# Editing an antibody Fv against a Bradyrhizobium DUF6894 family protein

The starting design is an antibody Fv modelled against a DUF6894 family protein from Bradyrhizobium. All structures and binding effects described here are computed, and none is measured.

Starting design: VH: QVKLVESGGGVVQPGRSLRLSCEASGFTFSDYDMHWVRQAPGKGLEWVAVIGYDGSTKYYADSVKGRFTISRDNSKNTVFMQMDSLRAEDTAVYYCHRQLYPLLFYIDYWGQGTLVTVSS VL: DIQMTQSPSTLSASVGDRVTITCRASQSILSALAWYQQKAGKAPKLLIYKASNLESGVPSRFSGSGSETDFTLTISSLQPDDVATYYCQQAYSGPHTFGQGTKVEIK

Target: MTRYYFDLIGEVPARDFLGHECSSEMEAREHASFIAHRIGNEHPHFVKPGNQIAVREEGGDAFYQAPIALTSRSGHH

Numbering runs sequentially along each chain. Binder residues are marked heavy or light, and all others belong to the target.

The Fv sits across a target loop and a neighbouring helix. Heavy Trp47, Val50 and Tyr59 gather around target Phe17 in the loop, while light Leu30 and Tyr92 cover target Pro13. Heavy Leu100, Tyr101 and Pro102 of CDR-H3 reach the helix between target Ile35 and Glu42, and heavy Asp31 forms a salt bridge with Arg38.

1. Light Ala32Ser and light Ser93Glu change CDR-L1 and CDR-L3 residues that graze Pro13 and Arg15, respectively. The variant is predicted to bind on par with the starting design, which remains the working design. The serine hydrogen-bonds to the Pro13 backbone and the glutamate rests against Arg15, but these added contacts bring no evident benefit.

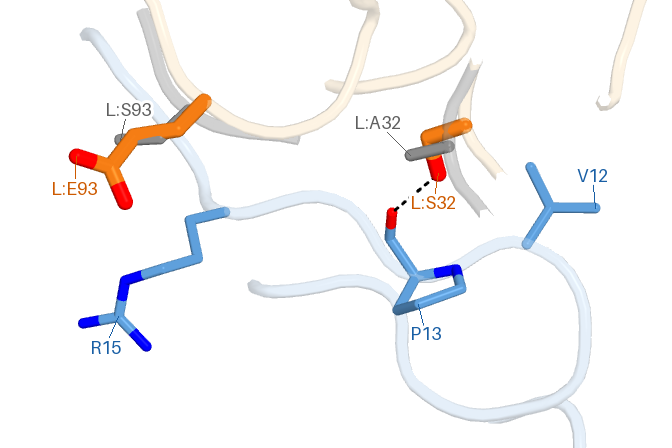
Light Ala32Ser and Ser93Glu beside target Val12, Pro13 and Arg15, with old side chains gray, new ones orange and target residues blue. Throughout, dashed lines are the polar contacts of just the one model drawn; the description keeps to bonds found in a majority of the models.

2. Heavy Tyr101His and heavy Pro102Leu alter CDR-H3, where the tyrosine lies against Gly19 and Ile35, and the proline against Phe6, Asp16 and Ile35. With these edits, the binder is expected to hold the target much as before, and neither is kept. The histidine meets Phe6 and Ile35 and hydrogen-bonds to the Phe6 backbone, while the leucine finds no lasting partner. Gain and loss may cancel.

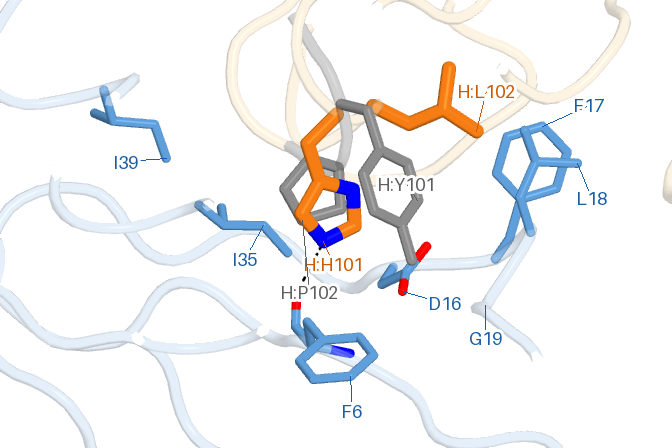
Heavy Tyr101His and Pro102Leu near target Phe6, Asp16, Gly19 and Ile35.

3. Light Tyr92Met and light Pro95Trp fall in CDR-L3. The tyrosine covers Pro13 and Arg15 and shares a backbone hydrogen bond with Arg15; the proline brushes Phe17. For this variant, the predicted strength of binding shrinks, and the working design stands. The complex cannot be modelled reliably, so the cause is uncertain, though losing both the tyrosine ring and a rigid proline may unsettle the loop.

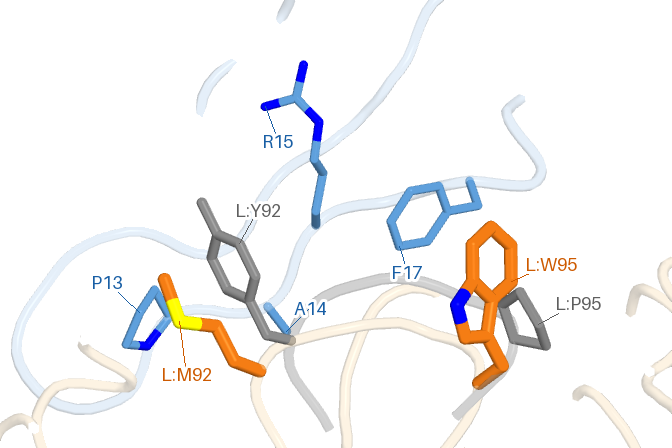
Light Tyr92Met and Pro95Trp near target Pro13, Arg15 and Phe17.

4. Heavy Tyr101Arg replaces the ring lying on Gly19 and Ile35, and light Tyr49Lys a framework residue skimming His45. Should these edits be made, recognition is predicted to continue about unaltered, so they are dropped. The arginine forms a salt bridge with Asp16, touches Leu18 and hydrogen-bonds to the Gly19 backbone; the lysine engages nothing consistently. Heavy Pro102 trades Ile35 for Leu8 and Ile53. The new contacts seem worth about as much as the old.

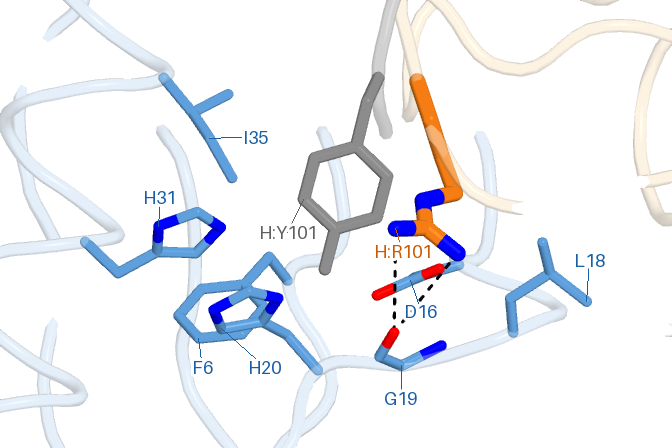
Heavy Tyr101Arg among target Asp16, Leu18, Gly19 and Ile35.

5. Light Ser31Pro in CDR-L1 and light Gly94Asp in CDR-L3 replace residues that just reach Glu11 and Phe17, respectively. This variant is computed to be a weaker binder than the working design and is set aside. Its placement is too uncertain to give contacts. Adding proline and removing glycine both restrict the backbone, which may distort these loops.

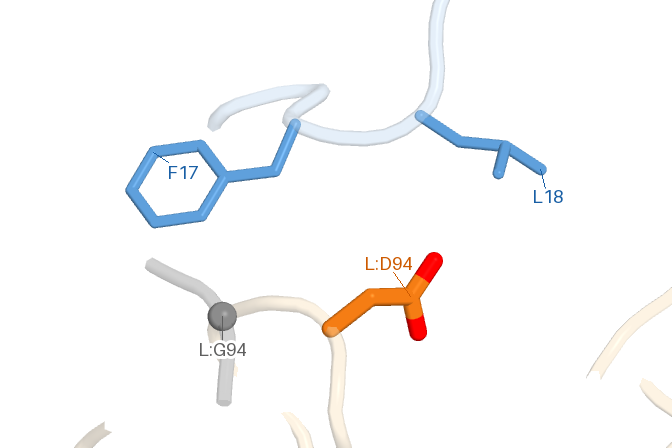
Light Gly94Asp beside target Phe17 and Leu18.

6. The binder is altered by heavy Asp33Leu, at a CDR-H1 position grazing Leu18, and light Tyr92Leu, which removes the ring over Pro13 and Arg15. Its predicted grip is thereby loosened, and the edits are discarded. No dependable arrangement emerges. Leucine may be a poor substitute for the flat tyrosine surface, but the heavy edit could equally be responsible.

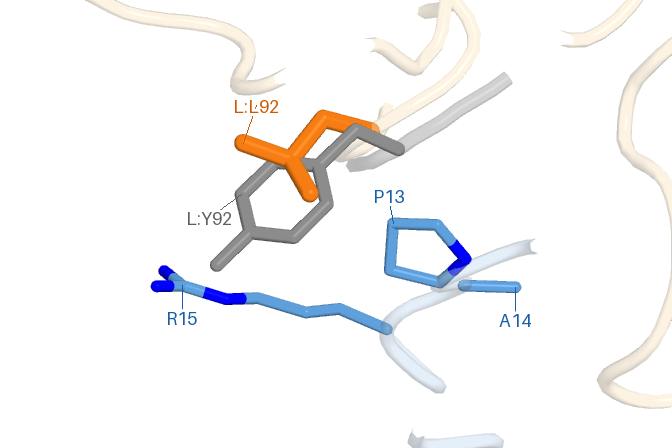
Light Tyr92Leu beside target Pro13, Ala14 and Arg15.

7. Heavy Tyr32His changes a CDR-H1 residue marginally touching Glu42, and light Leu30Met a CDR-L1 residue resting on Pro13. The prediction is a binder on par with the working design, which stays. The histidine makes no persistent contact, while the methionine takes over on Pro13, suggesting that either nonpolar side chain can cover that ring.

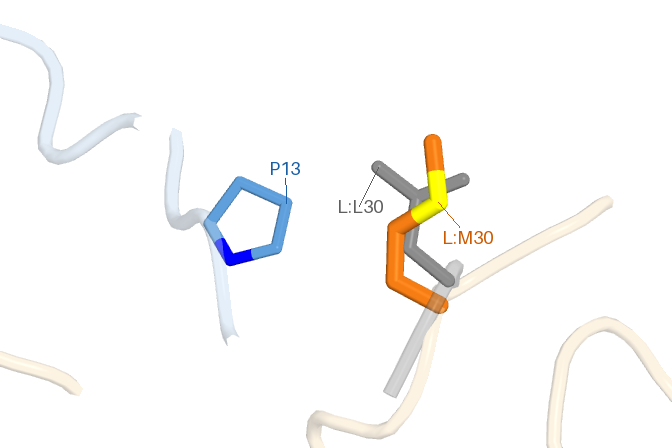
Light Leu30Met next to target Pro13.

8. Heavy Pro102Ala trims the residue against Phe6, Asp16 and Ile35, and light Ala32Ser changes the one grazing Pro13. With both, the modelled binder may well bind about as before, and neither is retained. The alanine only brushes Phe6 and Asp16, and the serine again bonds to the Pro13 backbone. Either the proline's packing matters little here or the new bond offsets its loss.

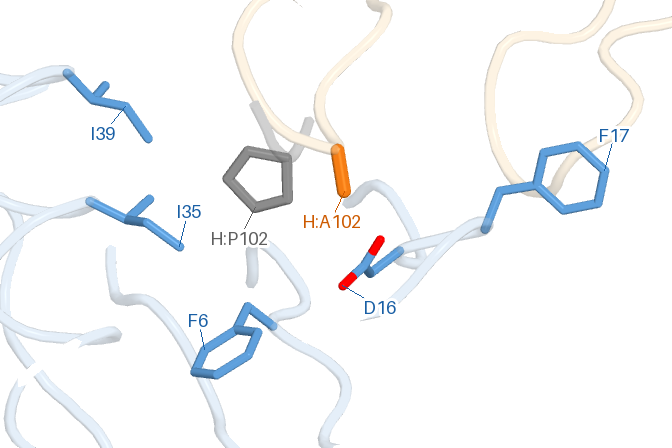
Heavy Pro102Ala near target Phe6, Asp16 and Ile35.

9. Heavy Ile51Pro affects a CDR-H2 residue that scarcely reaches Leu18, and heavy Asp108Gly a CDR-H3 residue with no regular target partner. For this variant, computed binding strength shrinks, and the working design stands. There is no trustworthy model of the complex, and the old contacts do not explain the loss. These residues may support the shape of their loops.

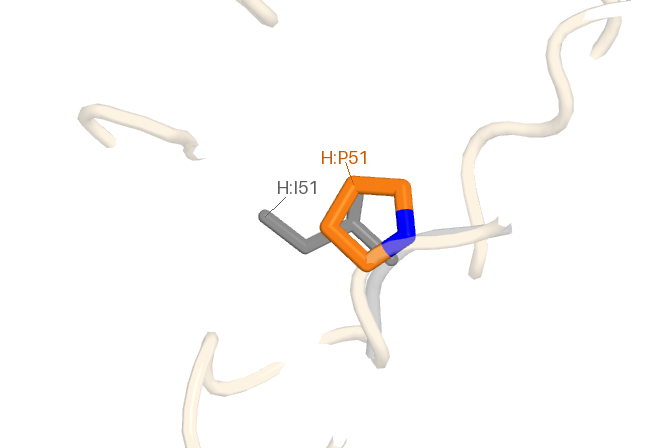
Heavy Ile51Pro, with no target residue close enough to be drawn.

10. Heavy Leu103Trp enlarges a CDR-H3 residue skimming Leu8 and Ala14, and light Tyr92Asp replaces the ring on Pro13 and Arg15. Should these edits be made, recognition is expected to deteriorate, so they are left out. The binding geometry is unresolved. Tryptophan may be too bulky, and each replacement of light Tyr92 has accompanied a loss, though always alongside another edit.

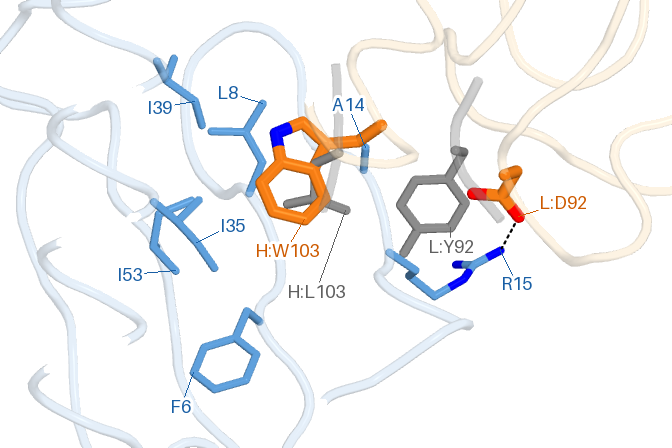
Heavy Leu103Trp and light Tyr92Asp near target Phe6, Leu8, Ala14 and Arg15.

11. Heavy Tyr101Ser removes the ring on Gly19 and Ile35, and light His96Leu replaces a CDR-L3 residue with no lasting target contact. This variant is predicted to be a far stronger binder and becomes the working design. The serine hydrogen-bonds to Glu42 and the leucine settles against Phe17. Heavy Pro102 leaves Phe6 and gains Arg38, heavy Tyr53 meets His31, heavy Thr57 swaps its Arg3 hydrogen bond for packing, and heavy Asp31 loses its salt bridge. Plausibly the small serine lets CDR-H3 reseat on the helix while leucine extends the nonpolar pocket around Phe17, but their shares cannot be separated.

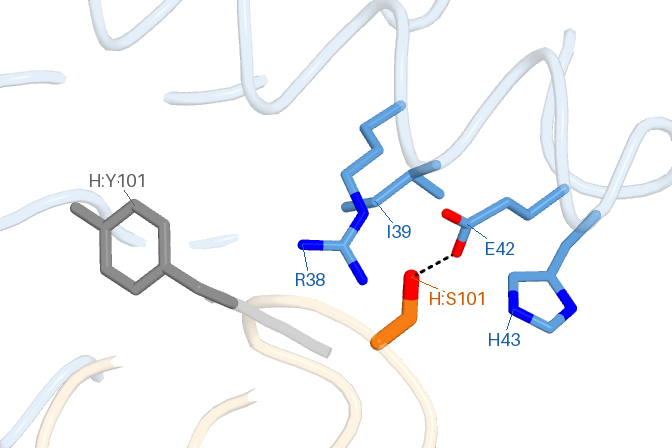
Heavy Tyr101Ser near target Arg38, Ile39, Glu42 and His43, with the old binder laid onto the new pose.

12. The binder is altered by heavy Thr57Asn and light Ala32Ser. The CDR-H2 threonine touches Arg3, Leu18, Gly19 and His20 and bonds to the Gly19 backbone; the alanine grazes Val12 and Pro13. The predicted grip tightens, and both edits enter the working design. The asparagine hydrogen-bonds to Arg3 and stays on Leu18, and the serine bonds to the Pro13 backbone. These bonds apparently outweigh lost packing on Leu18 by heavy Val50 and on His20 by heavy Tyr53, and a lost salt bridge between light Lys50 and Glu11. The serine brought no gain in earlier pairings, but the changed background leaves the credit open.

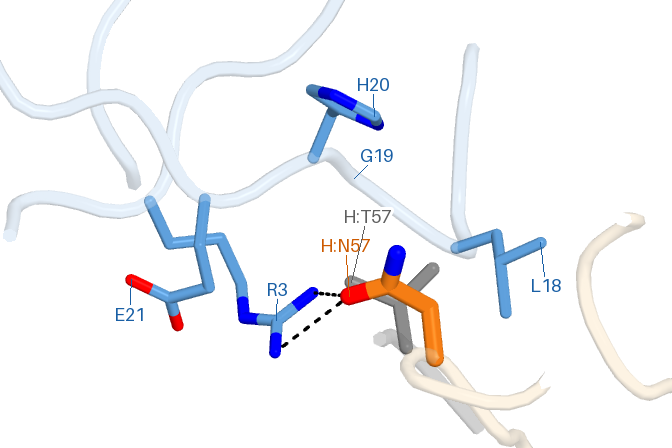
Heavy Thr57Asn among target Arg3, Leu18, Gly19 and His20.

13. Heavy Asp31Asn changes a CDR-H1 residue whose backbone bonds to Arg38, and heavy Phe105Glu a CDR-H3 ring lying on Ala14 and Phe17. The prediction is a far poorer binder than the working design, which stays. The asparagine leans on Arg38, the glutamate disengages, and the Fv shifts, parting heavy Trp47 from Phe17 and heavy Ser101 from Glu42. A charge probably suits the nonpolar surroundings of Phe17 badly.

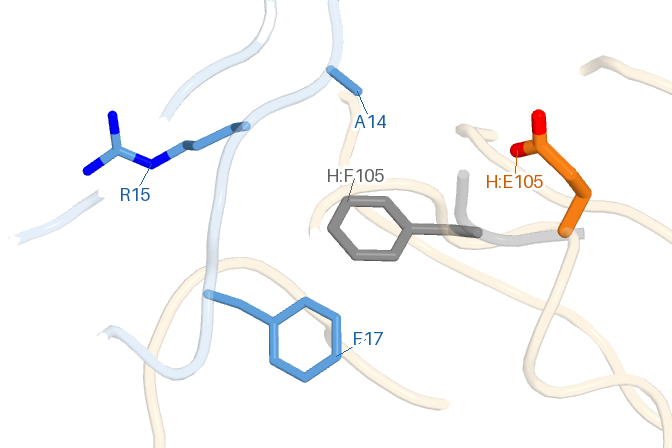
Heavy Phe105Glu beside target Ala14, Arg15 and Phe17.

14. Heavy Leu100Lys replaces a side chain now resting on His43, and light Gly94Gln a residue brushing Arg15 and Phe17. With these edits, the binder is expected to bind far less avidly, and neither is kept. No reliable placement is found. Lysine may bring an unpaired charge to the helix, or CDR-L3 may need its glycine, as variant 5 also hints.

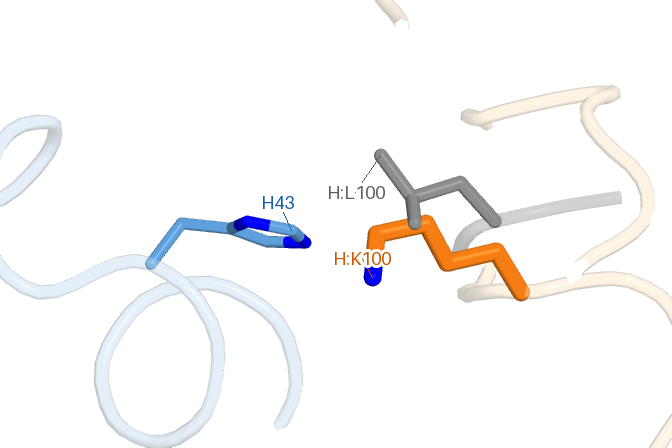
Heavy Leu100Lys next to target His43.

15. Heavy Tyr32Ser shortens a residue grazing Arg38, and light Leu96Asn replaces the leucine against Phe17. For this variant, predicted binding strength shrinks sharply, and the working design is unchanged. Neither new side chain holds the target, and light Tyr92 loses Ala14, although heavy Val50 regains Leu18. Lost nonpolar cover on Phe17 is a likely cause, but the heavy edit may contribute.

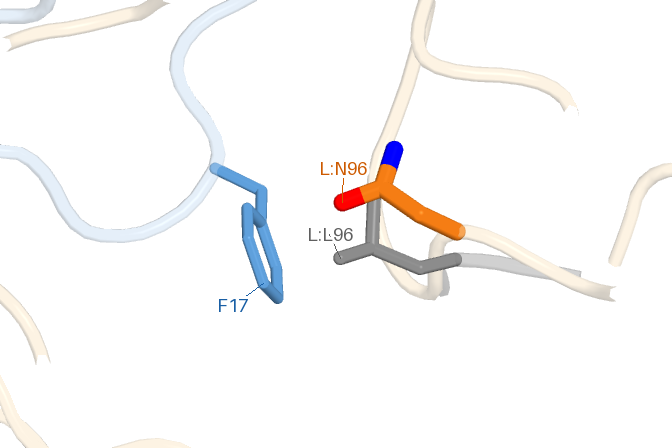
Light Leu96Asn next to target Phe17.

16. Heavy Ser101Thr adds a methyl group to the serine bonded to Glu42 and His43, and light Leu96Phe enlarges the leucine on Phe17. Should these edits be made, recognition is predicted to deteriorate greatly, so they are dropped. The Fv shifts: the threonine lies against Asp16, the phenylalanine finds no stable partner, and heavy Leu100, Pro102 and Leu103 lose target His43, Arg38 and Phe6, respectively. Both edits preserve chemical character, so the trouble is probably size or shape at one or both sites.

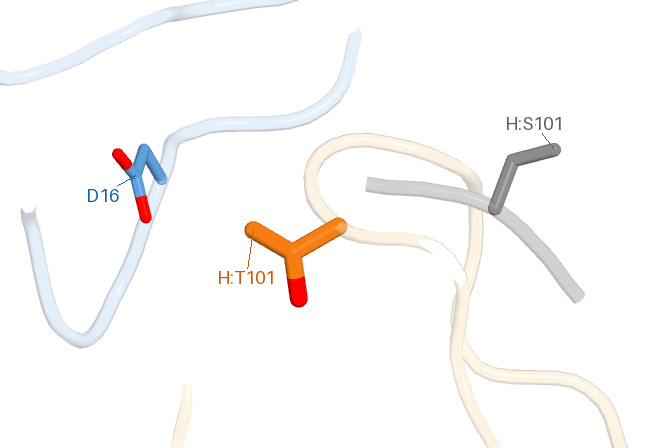
Heavy Ser101Thr near target Asp16, with the old binder laid onto the new pose.

17. Heavy Ser101Gly removes the hydroxyl at the position bonded to Glu42 and His43, and heavy Phe105Gly the ring on Ala14 and Phe17. This variant is computed to be a much weaker binder and is set aside. Neither glycine keeps a contact, and CDR-H3 gives up the same His43, Arg38 and Phe6 contacts as the Fv moves. Beyond the missing side chains, two glycines may leave the loop too flexible.

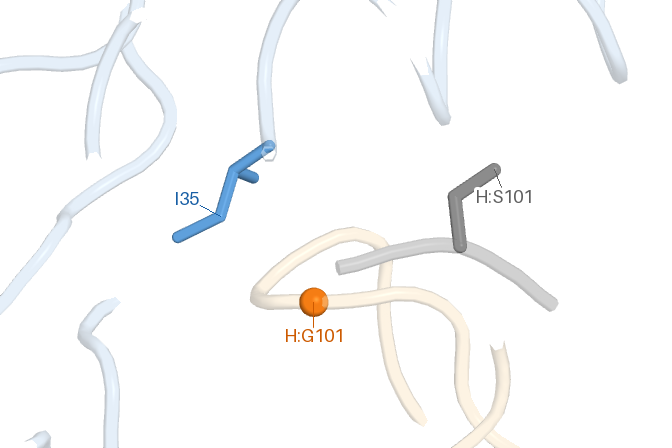
Heavy Ser101Gly near target Ile35, with the old binder laid onto the new pose.

18. The binder is altered by heavy Phe105Tyr, at the ring on Ala14 and Phe17, and heavy Ile107Phe, at a CDR-H3 position with no regular target partner. Its predicted grip is thereby tightened, and both edits join the working design. The tyrosine keeps the ring's contacts and adds a hydrogen bond to the Arg15 backbone, a plausible source of the gain. Heavy Phe107 makes no lasting target contact, though it could help by supporting the loop.

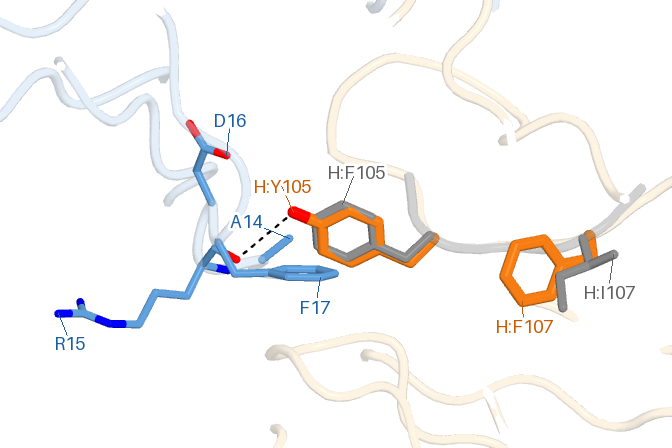
Heavy Phe105Tyr and Ile107Phe with target Ala14, Arg15, Asp16 and Phe17.

Variant 18 is the best design overall, with a confidently modelled interface and far better predicted binding than the start. It carries heavy Thr57Asn, Tyr101Ser, Phe105Tyr and Ile107Phe, with light Ala32Ser and His96Leu.

Final design: VH: QVKLVESGGGVVQPGRSLRLSCEASGFTFSDYDMHWVRQAPGKGLEWVAVIGYDGSNKYYADSVKGRFTISRDNSKNTVFMQMDSLRAEDTAVYYCHRQLSPLLYYFDYWGQGTLVTVSS VL: DIQMTQSPSTLSASVGDRVTITCRASQSILSSLAWYQQKAGKAPKLLIYKASNLESGVPSRFSGSGSETDFTLTISSLQPDDVATYYCQQAYSGPLTFGQGTKVEIK

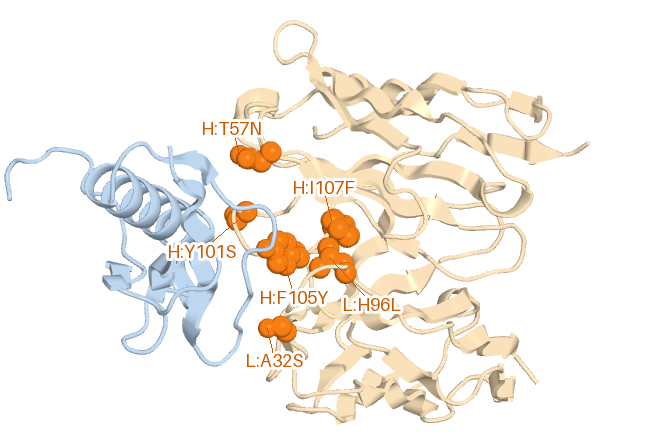
The whole final complex, with the target pale blue, the binder pale orange and side chains that differ from the start as orange spheres.

The predictions favor a close, largely nonpolar enclosure for target Phe17, built from heavy Trp47, Val50, Tyr59 and Tyr105 and light Leu96. Leucine appears to fit light position 96 better than a polar or larger residue, and heavy position 105 seems to need an aromatic ring. They also favor hydrogen bonds to the target loop's backbone, from light Ser31 to Glu11, light Ser32 to Pro13, and light Tyr92 and heavy Tyr105 to Arg15.

On the helical side, the favored arrangement has a small polar residue, heavy Ser101, bonded to Glu42. Around it, nonpolar heavy Leu100, Pro102 and Leu104 cover target Ile35, Arg38, His43 and Phe46. On the target's strands, heavy Leu103 reaches Phe6 and Leu8, and heavy Asn57 offers Arg3 a polar partner.

The predictions argue against charge at heavy positions 100 and 105, enlarging or removing the heavy Ser101 side chain, replacing light Tyr92 or Gly94, and proline at light position 31 or heavy position 51. Because every variant pairs two edits, each of these preferences remains an inference.